Designing a minibinder against deoxyribose-phosphate aldolase

A surface that mixes arginines with aromatic rings poses a double problem: a binder must cover hydrophobic patches without stranding the charges beside them. Such a site was studied on deoxyribose-phosphate aldolase from Cytophagia.

Target sequence: MNRGMYMHWLSVIALATATLSCGPNKERLSADQVIDKAIERHGGEKYDNMEVEFDFRSRHFRAKISEGQYVYERSFKTKDGWVTDVLDNDHFKRMVGEKEVDLTVENLKTYRRATNSVIYFALLPFNLDDPVVNRQLMKSVSIKGEPYYKVEITYGNNGGGEEFENAYVYWIHKENFTIDYLAYSFNINGGGVRFREAVDIQEVQGIRFQDYLNYTIDTDFPAQELDYAYQTGKLKLVSEIRLENIQVKLNAKP

Starting binder, 63 residues: MMTNKEIFKRQFKKGMKAQLNGPKFSREKLSELFTEFLIENGIPVSDEALTVVEMVIDTLEIL

Backbone model:
Amino acid sequence: MNRGMYMHWLSVIALATATLSCGPNKERLSADQVIDKAIERHGGEKYDNMEVEFDFRSRHFRAKISEGQYVYERSFKTKDGWVTDVLDNDHFKRMVGEKEVDLTVENLKTYRRATNSVIYFALLPFNLDDPVVNRQLMKSVSIKGEPYYKVEITYGNNGGGEEFENAYVYWIHKENFTIDYLAYSFNINGGGVRFREAVDIQEVQGIRFQDYLNYTIDTDFPAQELDYAYQTGKLKLVSEIRLENIQVKLNAKP
Amino acid sequence: MMTNKEIFKRQFKKGMKAQLNGPKFSREKLSELFTEFLIENGIPVSDEALTVVEMVIDTLEIL
């Protein structure tokens, strides 16, 4: 079953409910509208045909995107030569030099995750308009005196990969439509949560990239309430997420 | 009854959990710390053990 059939199905249901509403509230946006505005603010159509590369924590990353087709790479040098992890829409492989190496299921999952997650976060909010993503607008909040839409993102029911079983929450500034904060939960290695604060913005070829201060809390705490934990001093800084040497090439529409 | 492999995985899980909530370290420093962990526990620093260290660090970097 291809993606086009999935998207068509879901769109029909959503459209029917929208037509029954009497006049939109001037100040209300749907979750989809908030995400669309964030995507436009961060890069818009530039994401659709582009290449980016950057360094993160001693690894080199590349992403090439062409109208929904992508190739992601993570590479680094070892005593045995260059290692290149390659992830596209359908497959993952690790190359050492020019030889594809055999991977256990566990190794494959870990390397794929390390490749995908870094690029996913570097390109936020690009992937948040994917039709397999469920978007829920939560009650708006104020953070440090600024107003935010609060959007929860969950992935569809297919369970492919089950890598995190995560809820993701994004705080999108009501005037700027920038993602100034995000949070997620994860279930690997005993589980936990993260809250990330955007810092040190770089715009490269009209695409916005953000570094982050990365926080946690030691107790079980819902990702959806980490804005409260942040503002009440309950979070602990555990790392900084910093992209170095960002280079972007915008390509013509194919 | 736990095998040496199961004991190793359990102890590495504890180390990973501590790093999720602990000080910020570079990849190089984490590699040193986990390699020292292998030595301190009498675990040979083999290619297999170093692959597990790589996987642990890859996981920590995205969390």
């Amino acid at each position: 079953m291809n993606r086009g059939m999935y998207m068509h199905w879901l769109s029909v249901i959503a459209l029917a409910t929208a037509t029954l509403s009497c006049g939109p509230n001037k100040e209300r946006l749907s979750a989809d509208q908030v995400i669309d505005k964030a995507i436009e603010r961060h890069g818009g159509e530039k994401y659709d045909n582009m290449e980016v590369e950057f360094d993160f924590r001693s690894r080199h990353f590349r992403a090439k995107i062409s109208e929904g087709q992508y190739v992601y790479e993570r590479s680094f040098k070892t005593k045995d030569g260059w290692v290149t992890d390659v992830l596209d829409n359908d497959h993952f492989k690790r190359m050492v030099g020019e030889k594809e190496v055999d991977l256990t299921v566990e190794n494959l999952k870990t390397y794929r995750r390390a490749t995908n997650s870094v690029i996913y976060f570097a390109l936020l909010p690009f992937n948040l308009d994917d039709p397999v993503v469920n978007r829920q607008l939560m009650k708006s909040v104020s953070i440090k005196g600024e107003p935010y839409y609060k959007v929860e993102i969950t992935y569809g029911n297919n369970g492919g990969g089950e890598e995190f079983e995560n809820a993701y929450v994004y705080w999108i500034h009501k005037e700027n439509f920038t993602i100034d904060y995000l949070a997620y939960s994860f279930n690997i290695n005993g589980g936990g949560v993260r809250f990330r604060e955007a810092v040190d913005i770089q715009e490269v070829q009209g695409i916005r990239f953000q570094d982050y201060l990365n926080y946690t809390i030691d107790t079980d705490f819902p990702a959806q309430e980490l804005d409260y934990a942040y503002q009440t001093g309950k979070l602990k800084l555990v790392s900084e997420i910093r992209l170095e040497n960002i280079q972007v090439k915008l390509n013509a529409k194919p | 009854m736990m095998t040496n492999k199961e004991i190793f995985k359990r102890q590495f899980k504890k180390g990973m959990k501590a790093q999720l909530n602990g000080p910020k370290f570079s990849r190089e420093k984490l590699s040193e710390l986990f390699t020292e962990f292998l030595i301190e526990n009498g675990i040979p620093v083999s290619d297999e053990a170093l692959t597990v260290v790589e996987m642990v660090i890859d996981t920590l970097e995205i969390l």

All structures, and every verdict on whether binding rose, fell or held, came from computation rather than experiment. Each mutant was made from the current lead, initially the starting binder, and compared with it.

The first mutant carried L20F, K24Q, E54K and L63I. The starting binder had no reliable placement on the target, so the old residues had no assignable contacts. Predicted affinity fell. The mutant was also unplaced, leaving the cause unknown.

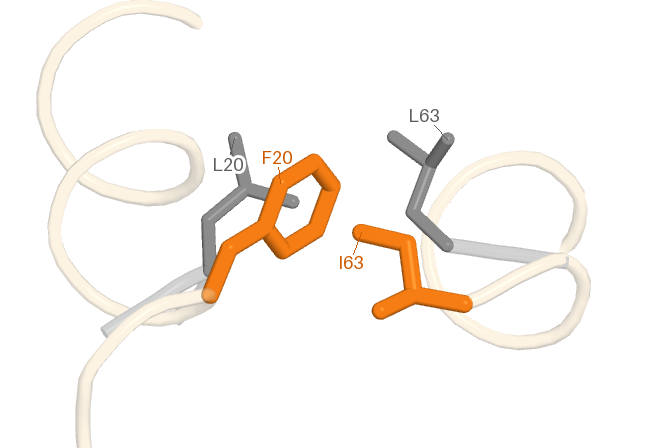
L63I and L20F, with the old binder overlaid on the new pose and no target residue near enough to draw; close-ups show old side chains gray, new ones orange and target residues blue. Each close-up shows one of several predicted models, with close polar atoms joined by dashes; the discussion ignores those that don't recur across predictions.

T51G and I62L edited two helix 3 residues with no known partners. Predicted binding was reduced. No dependable interface emerged, though glycine may have destabilized the helix.

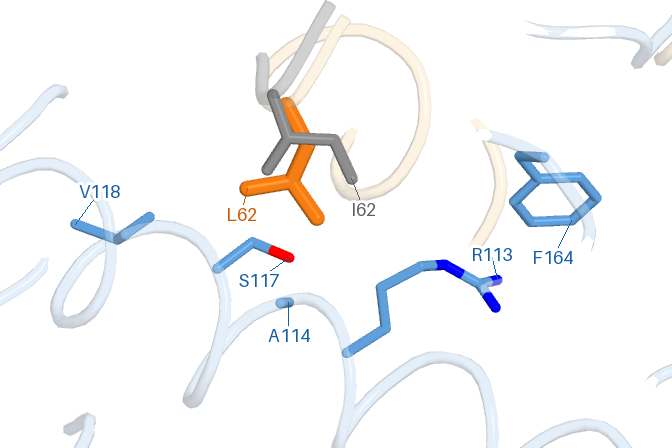
I62L with target R113, A114, S117, V118 and F164.

M16I in helix 1 was paired with I62Y, again without established contacts. The pair was predicted to diminish binding. Its position stayed uncertain, so contacts offered no explanation.

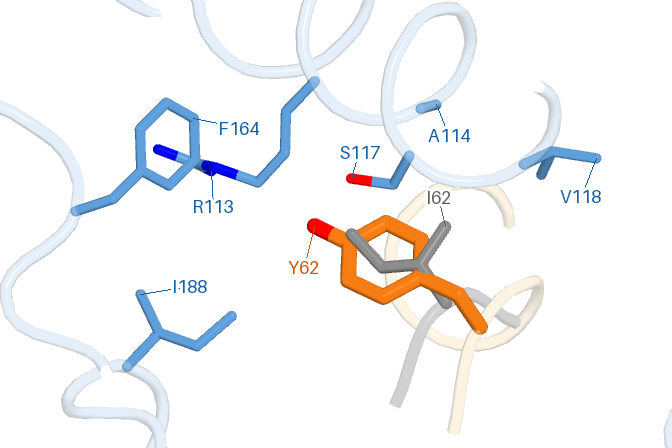
I62Y with target R113, A114, S117, V118, F164 and I188.

E28S and L63I altered helix 2 and the terminal residue, neither with a defined partner. Predicted affinity fell, and removing a charge while reshaping the terminus yielded no credible complex.

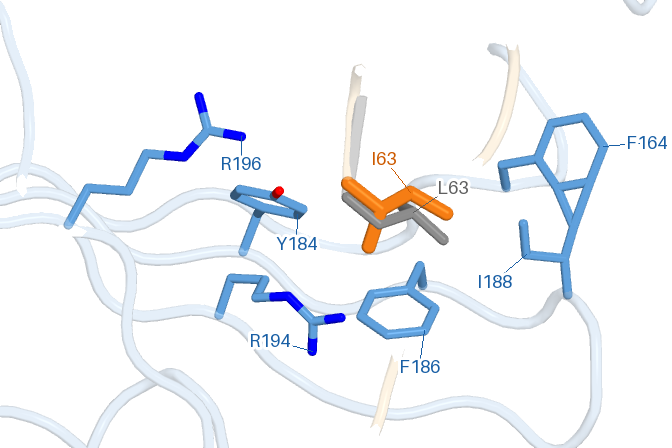
L63I with target F164, Y184, F186, I188, R194 and R196.

E54D shortened a helix 3 acid and L63S made the terminus polar, both at positions without known contacts. Predicted binding was reduced. With neither binder reliably placed, no reason could be assigned.

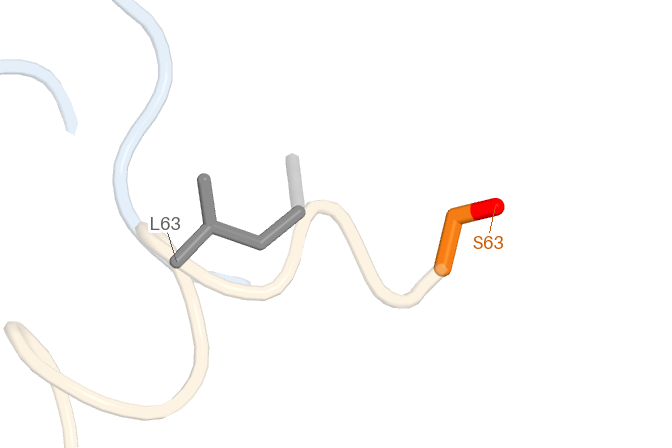
L63S, with the old binder overlaid on the new pose and no target residue within drawing range.

P23M and K24L replaced two residues, also without known partners, in the loop after helix 1. Predicted affinity rose sharply, and this mutant became the current lead. A well-defined complex appeared, with M23 grazing target V238 and L24 resting against target S239. These contacts were modest, so removing proline may also have let the loop adopt a more suitable shape.

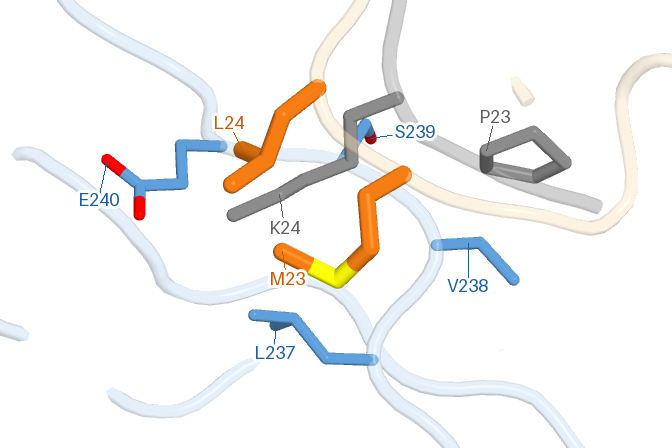
K24L and P23M with target L237, V238, S239 and E240.

L24E and R27L came next. L24 had leaned on target S239, while R27 in helix 2 had lain against target R59, close to the positive charges of both that residue and target R74. Predicted binding was greatly reduced, and the binder lost its defined position. Relieving apparent repulsion was not enough: the arginine's packing may have mattered, or glutamate may have suited the loop poorly.

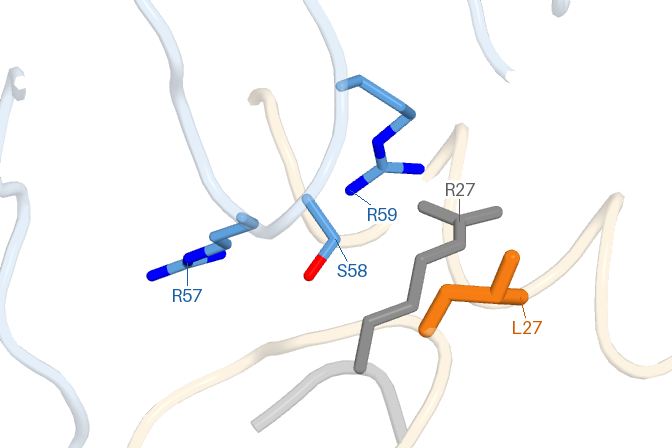
R27L with target R57, S58 and R59.

Another mutant combined K9N, K13N, R27W and L63R. In helix 1, K9 had brushed target E106 and K13 had formed a salt bridge with it; R27 had met target R59. L63 had nestled against target F164, F186, I188 and N189, its backbone hydrogen-bonded to target R194 and N214. Predicted affinity fell steeply. No reliable complex remained, and placing a cation among hydrophobic groups and arginines was one plausible cause.

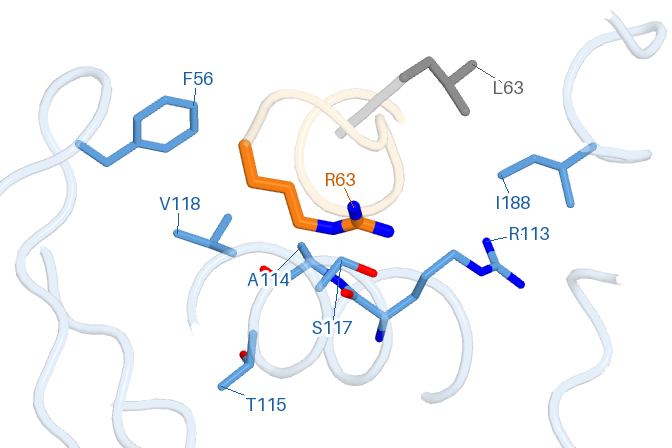
L63R, overlaid on the earlier pose, with target F56, R113, A114, T115, S117, V118 and I188.

E54M and E61Y removed two acids from helix 3. E54 had made a salt bridge to target R94 and both packed against and hydrogen-bonded to target Y111; E61 had rested on target R57. The edits were predicted to diminish binding severely. The placement became uncertain, perhaps because methionine could not replace the carboxylate's polar interactions.

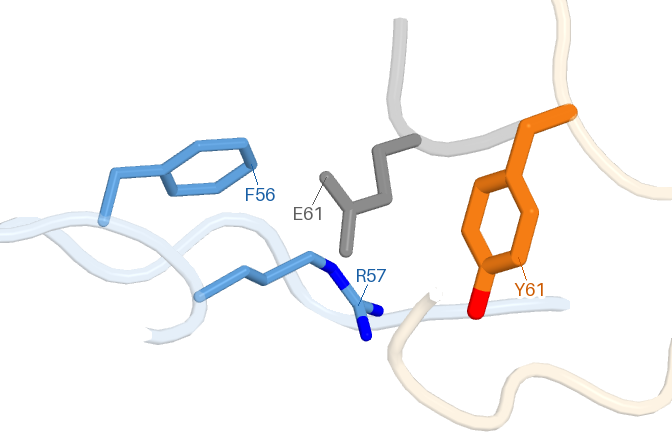
E61Y, overlaid on the earlier pose, with target F56 and R57.

L24F, R27W, E54L and L63K replaced residues that had touched, respectively, target S239, R59, the R94 and Y111 pair, and the patch around F186. Predicted binding was much reduced, with no trustworthy pose. Losing the salt bridge and charging the terminal side chain could each have contributed.

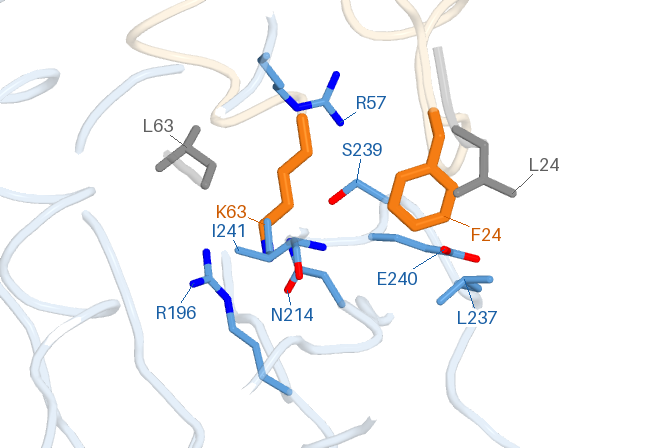
L63K and L24F, overlaid on the earlier pose, with target R57, R196, N214, L237, S239, E240 and I241.

R27L and L63F changed the residues lying against target R59 and the F186 patch. Predicted affinity dropped far below the current lead's, and no interface could be assigned. Phenylalanine kept the terminus hydrophobic, so its bulk, the missing arginine, or both may have been responsible.

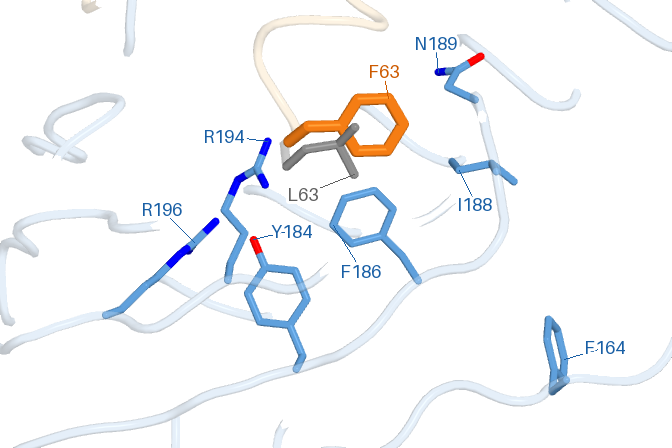
L63F with target F164, Y184, F186, I188, N189, R194 and R196.

R27D reversed the charge beside target R59 and R74, while T51Q lengthened a residue that had only skimmed target N107 and Y111. Predicted binding was strongly reduced. The binder had no settled position despite the seemingly complementary charge. Aspartate may have been too short to reproduce arginine's packing, although T51Q clouded that inference.

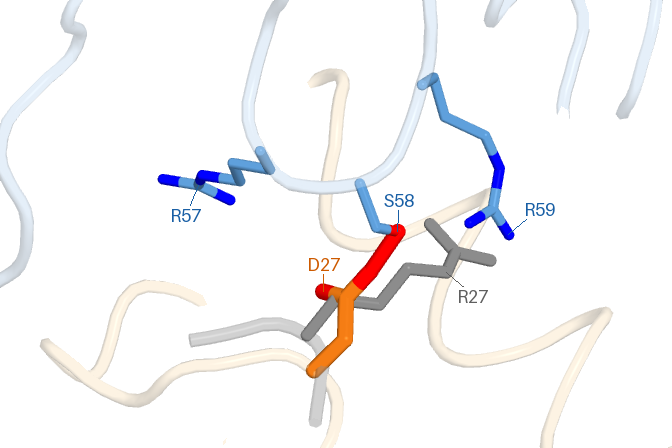
R27D with target R57, S58 and R59.

D58P and L60I both lay in helix 3. D58 had formed a salt bridge with target R74 and contacted target A114; L60 had grazed target N189. A large fall in predicted affinity followed, along with loss of the defined pose. Proline was the likelier culprit, since it removed the charge and tends to break helices.

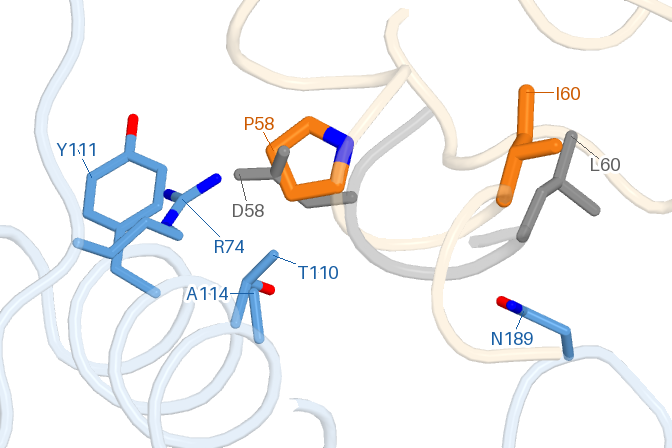
D58P and L60I with target R74, T110, Y111, A114 and N189.

K13S and L63H replaced the salt-bridge partner of target E106 and the leucine on the target's F186 patch. Together they were predicted to diminish binding greatly. No convincing complex formed, possibly because a polar ring fitted that patch less well than leucine.

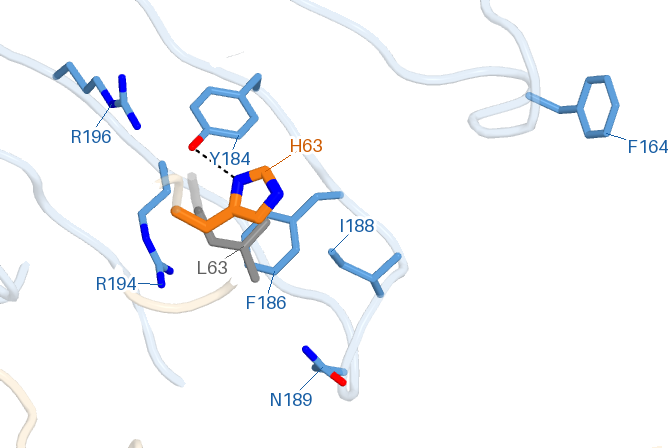
L63H with target F164, Y184, F186, I188, N189, R194 and R196.

L24K and F25Y edited the loop, where L24 had touched target S239 and the F25 backbone had hydrogen-bonded to target R57. Predicted binding was greatly improved, making this the current lead. K24 held no steady contact, Y25 packed against target R57, and the binder shifted. Its F12 now met target N189, while the backbones of L20 and E61 hydrogen-bonded to target K236 and R57, respectively. Binder K13, K17 and M55 lost their links to target E106, N189 and Y111, respectively. The gain probably reflected this overall reseating. Because K24 restored the starting residue, leucine there was evidently dispensable.

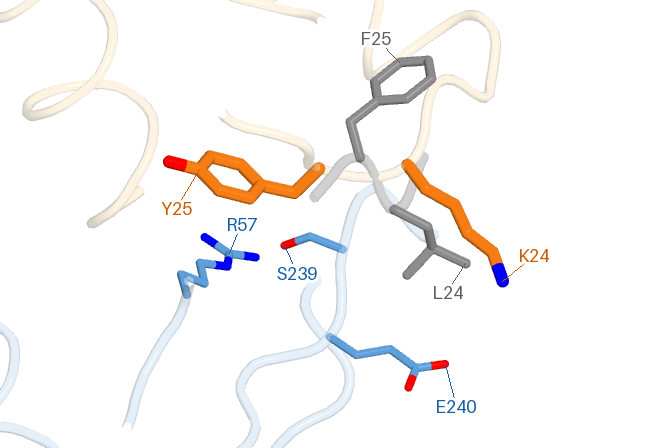
L24K and F25Y with target R57, S239 and E240.

L20I in helix 1 was then paired with E61R. L20 had made a backbone hydrogen bond to target K236; E61 had made one to target R57 and packed against it and target F56. Predicted affinity fell sharply. The pose became unreliable, plausibly because E61R brought positive charge to an arginine-rich surface.

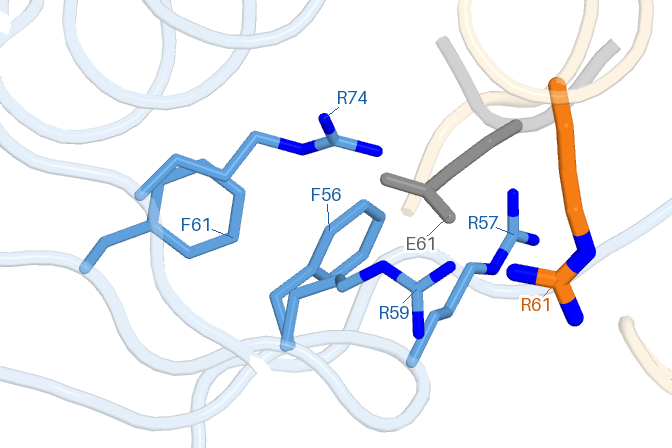
E61R, overlaid on the earlier pose, with target F56, R57, R59, F61 and R74.

K14L, L20I, T51N and M55R were made together. K14 had lacked a steady partner, L20 had bonded to target K236, T51 had brushed target N107 and Y111, and M55 had lain against target E106, N107 and T110. Predicted binding was improved, and the mutant became the current lead. N51 hydrogen-bonded to target N107 and Y111, I20 packed against target T216 and K236, and binder I62 gained contact with target A114. R55 kept methionine's partners, while L14 made no lasting contact. The amide's hydrogen bonds may have helped, but no edit was isolated. Tolerance of L20I here pointed to E61R as the preceding mutant's problem.

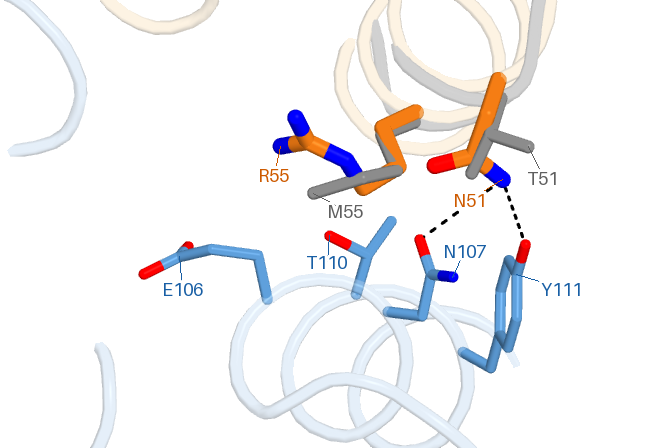
M55R and T51N with target E106, N107, T110 and Y111.

This design was the best overall, with a confidently modelled interface and predicted affinity far above the start. It carried K14L, L20I, P23M, F25Y, T51N and M55R.

Final sequence: MMTNKEIFKRQFKLGMKAQINGMKYSREKLSELFTEFLIENGIPVSDEALNVVERVIDTLEIL

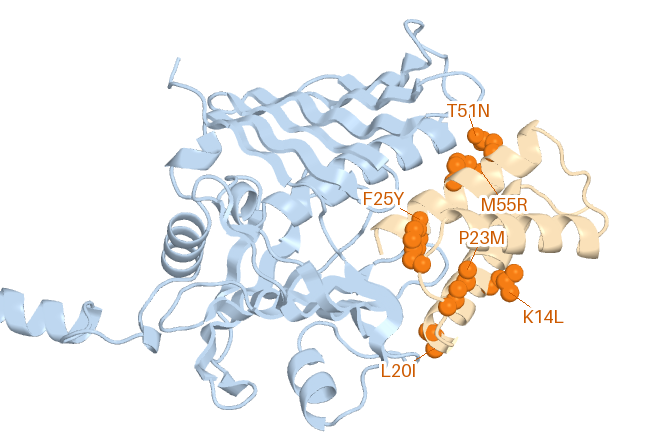
The final complex, with the target pale blue, the binder pale orange and side chains differing from the start as orange spheres.

For this target, the predictions favored an intact helix 3 carrying most of the interface. It offered acids at binder positions 54 and 58 for target R94 and R74, glutamate at 61 beside target R57, and a small amide at 51 for target N107 and Y111. It ended in aliphatic residues: I62 against target R113, A114 and S117, and L63 against target F186, with their backbones hydrogen-bonded to target Y184, R194, R196 and N214. Elsewhere, the favored binder had M23 in the loop, Y25 against target R57, R27 against target R59 despite their shared charge, and I20 against target T216 and K236.

The predictions disfavored mutants that removed those acids, put proline in helix 3, replaced R27, or made position 63 charged or aromatic. Since edits always came in groups, these preferences applied more firmly to combinations than to any single residue.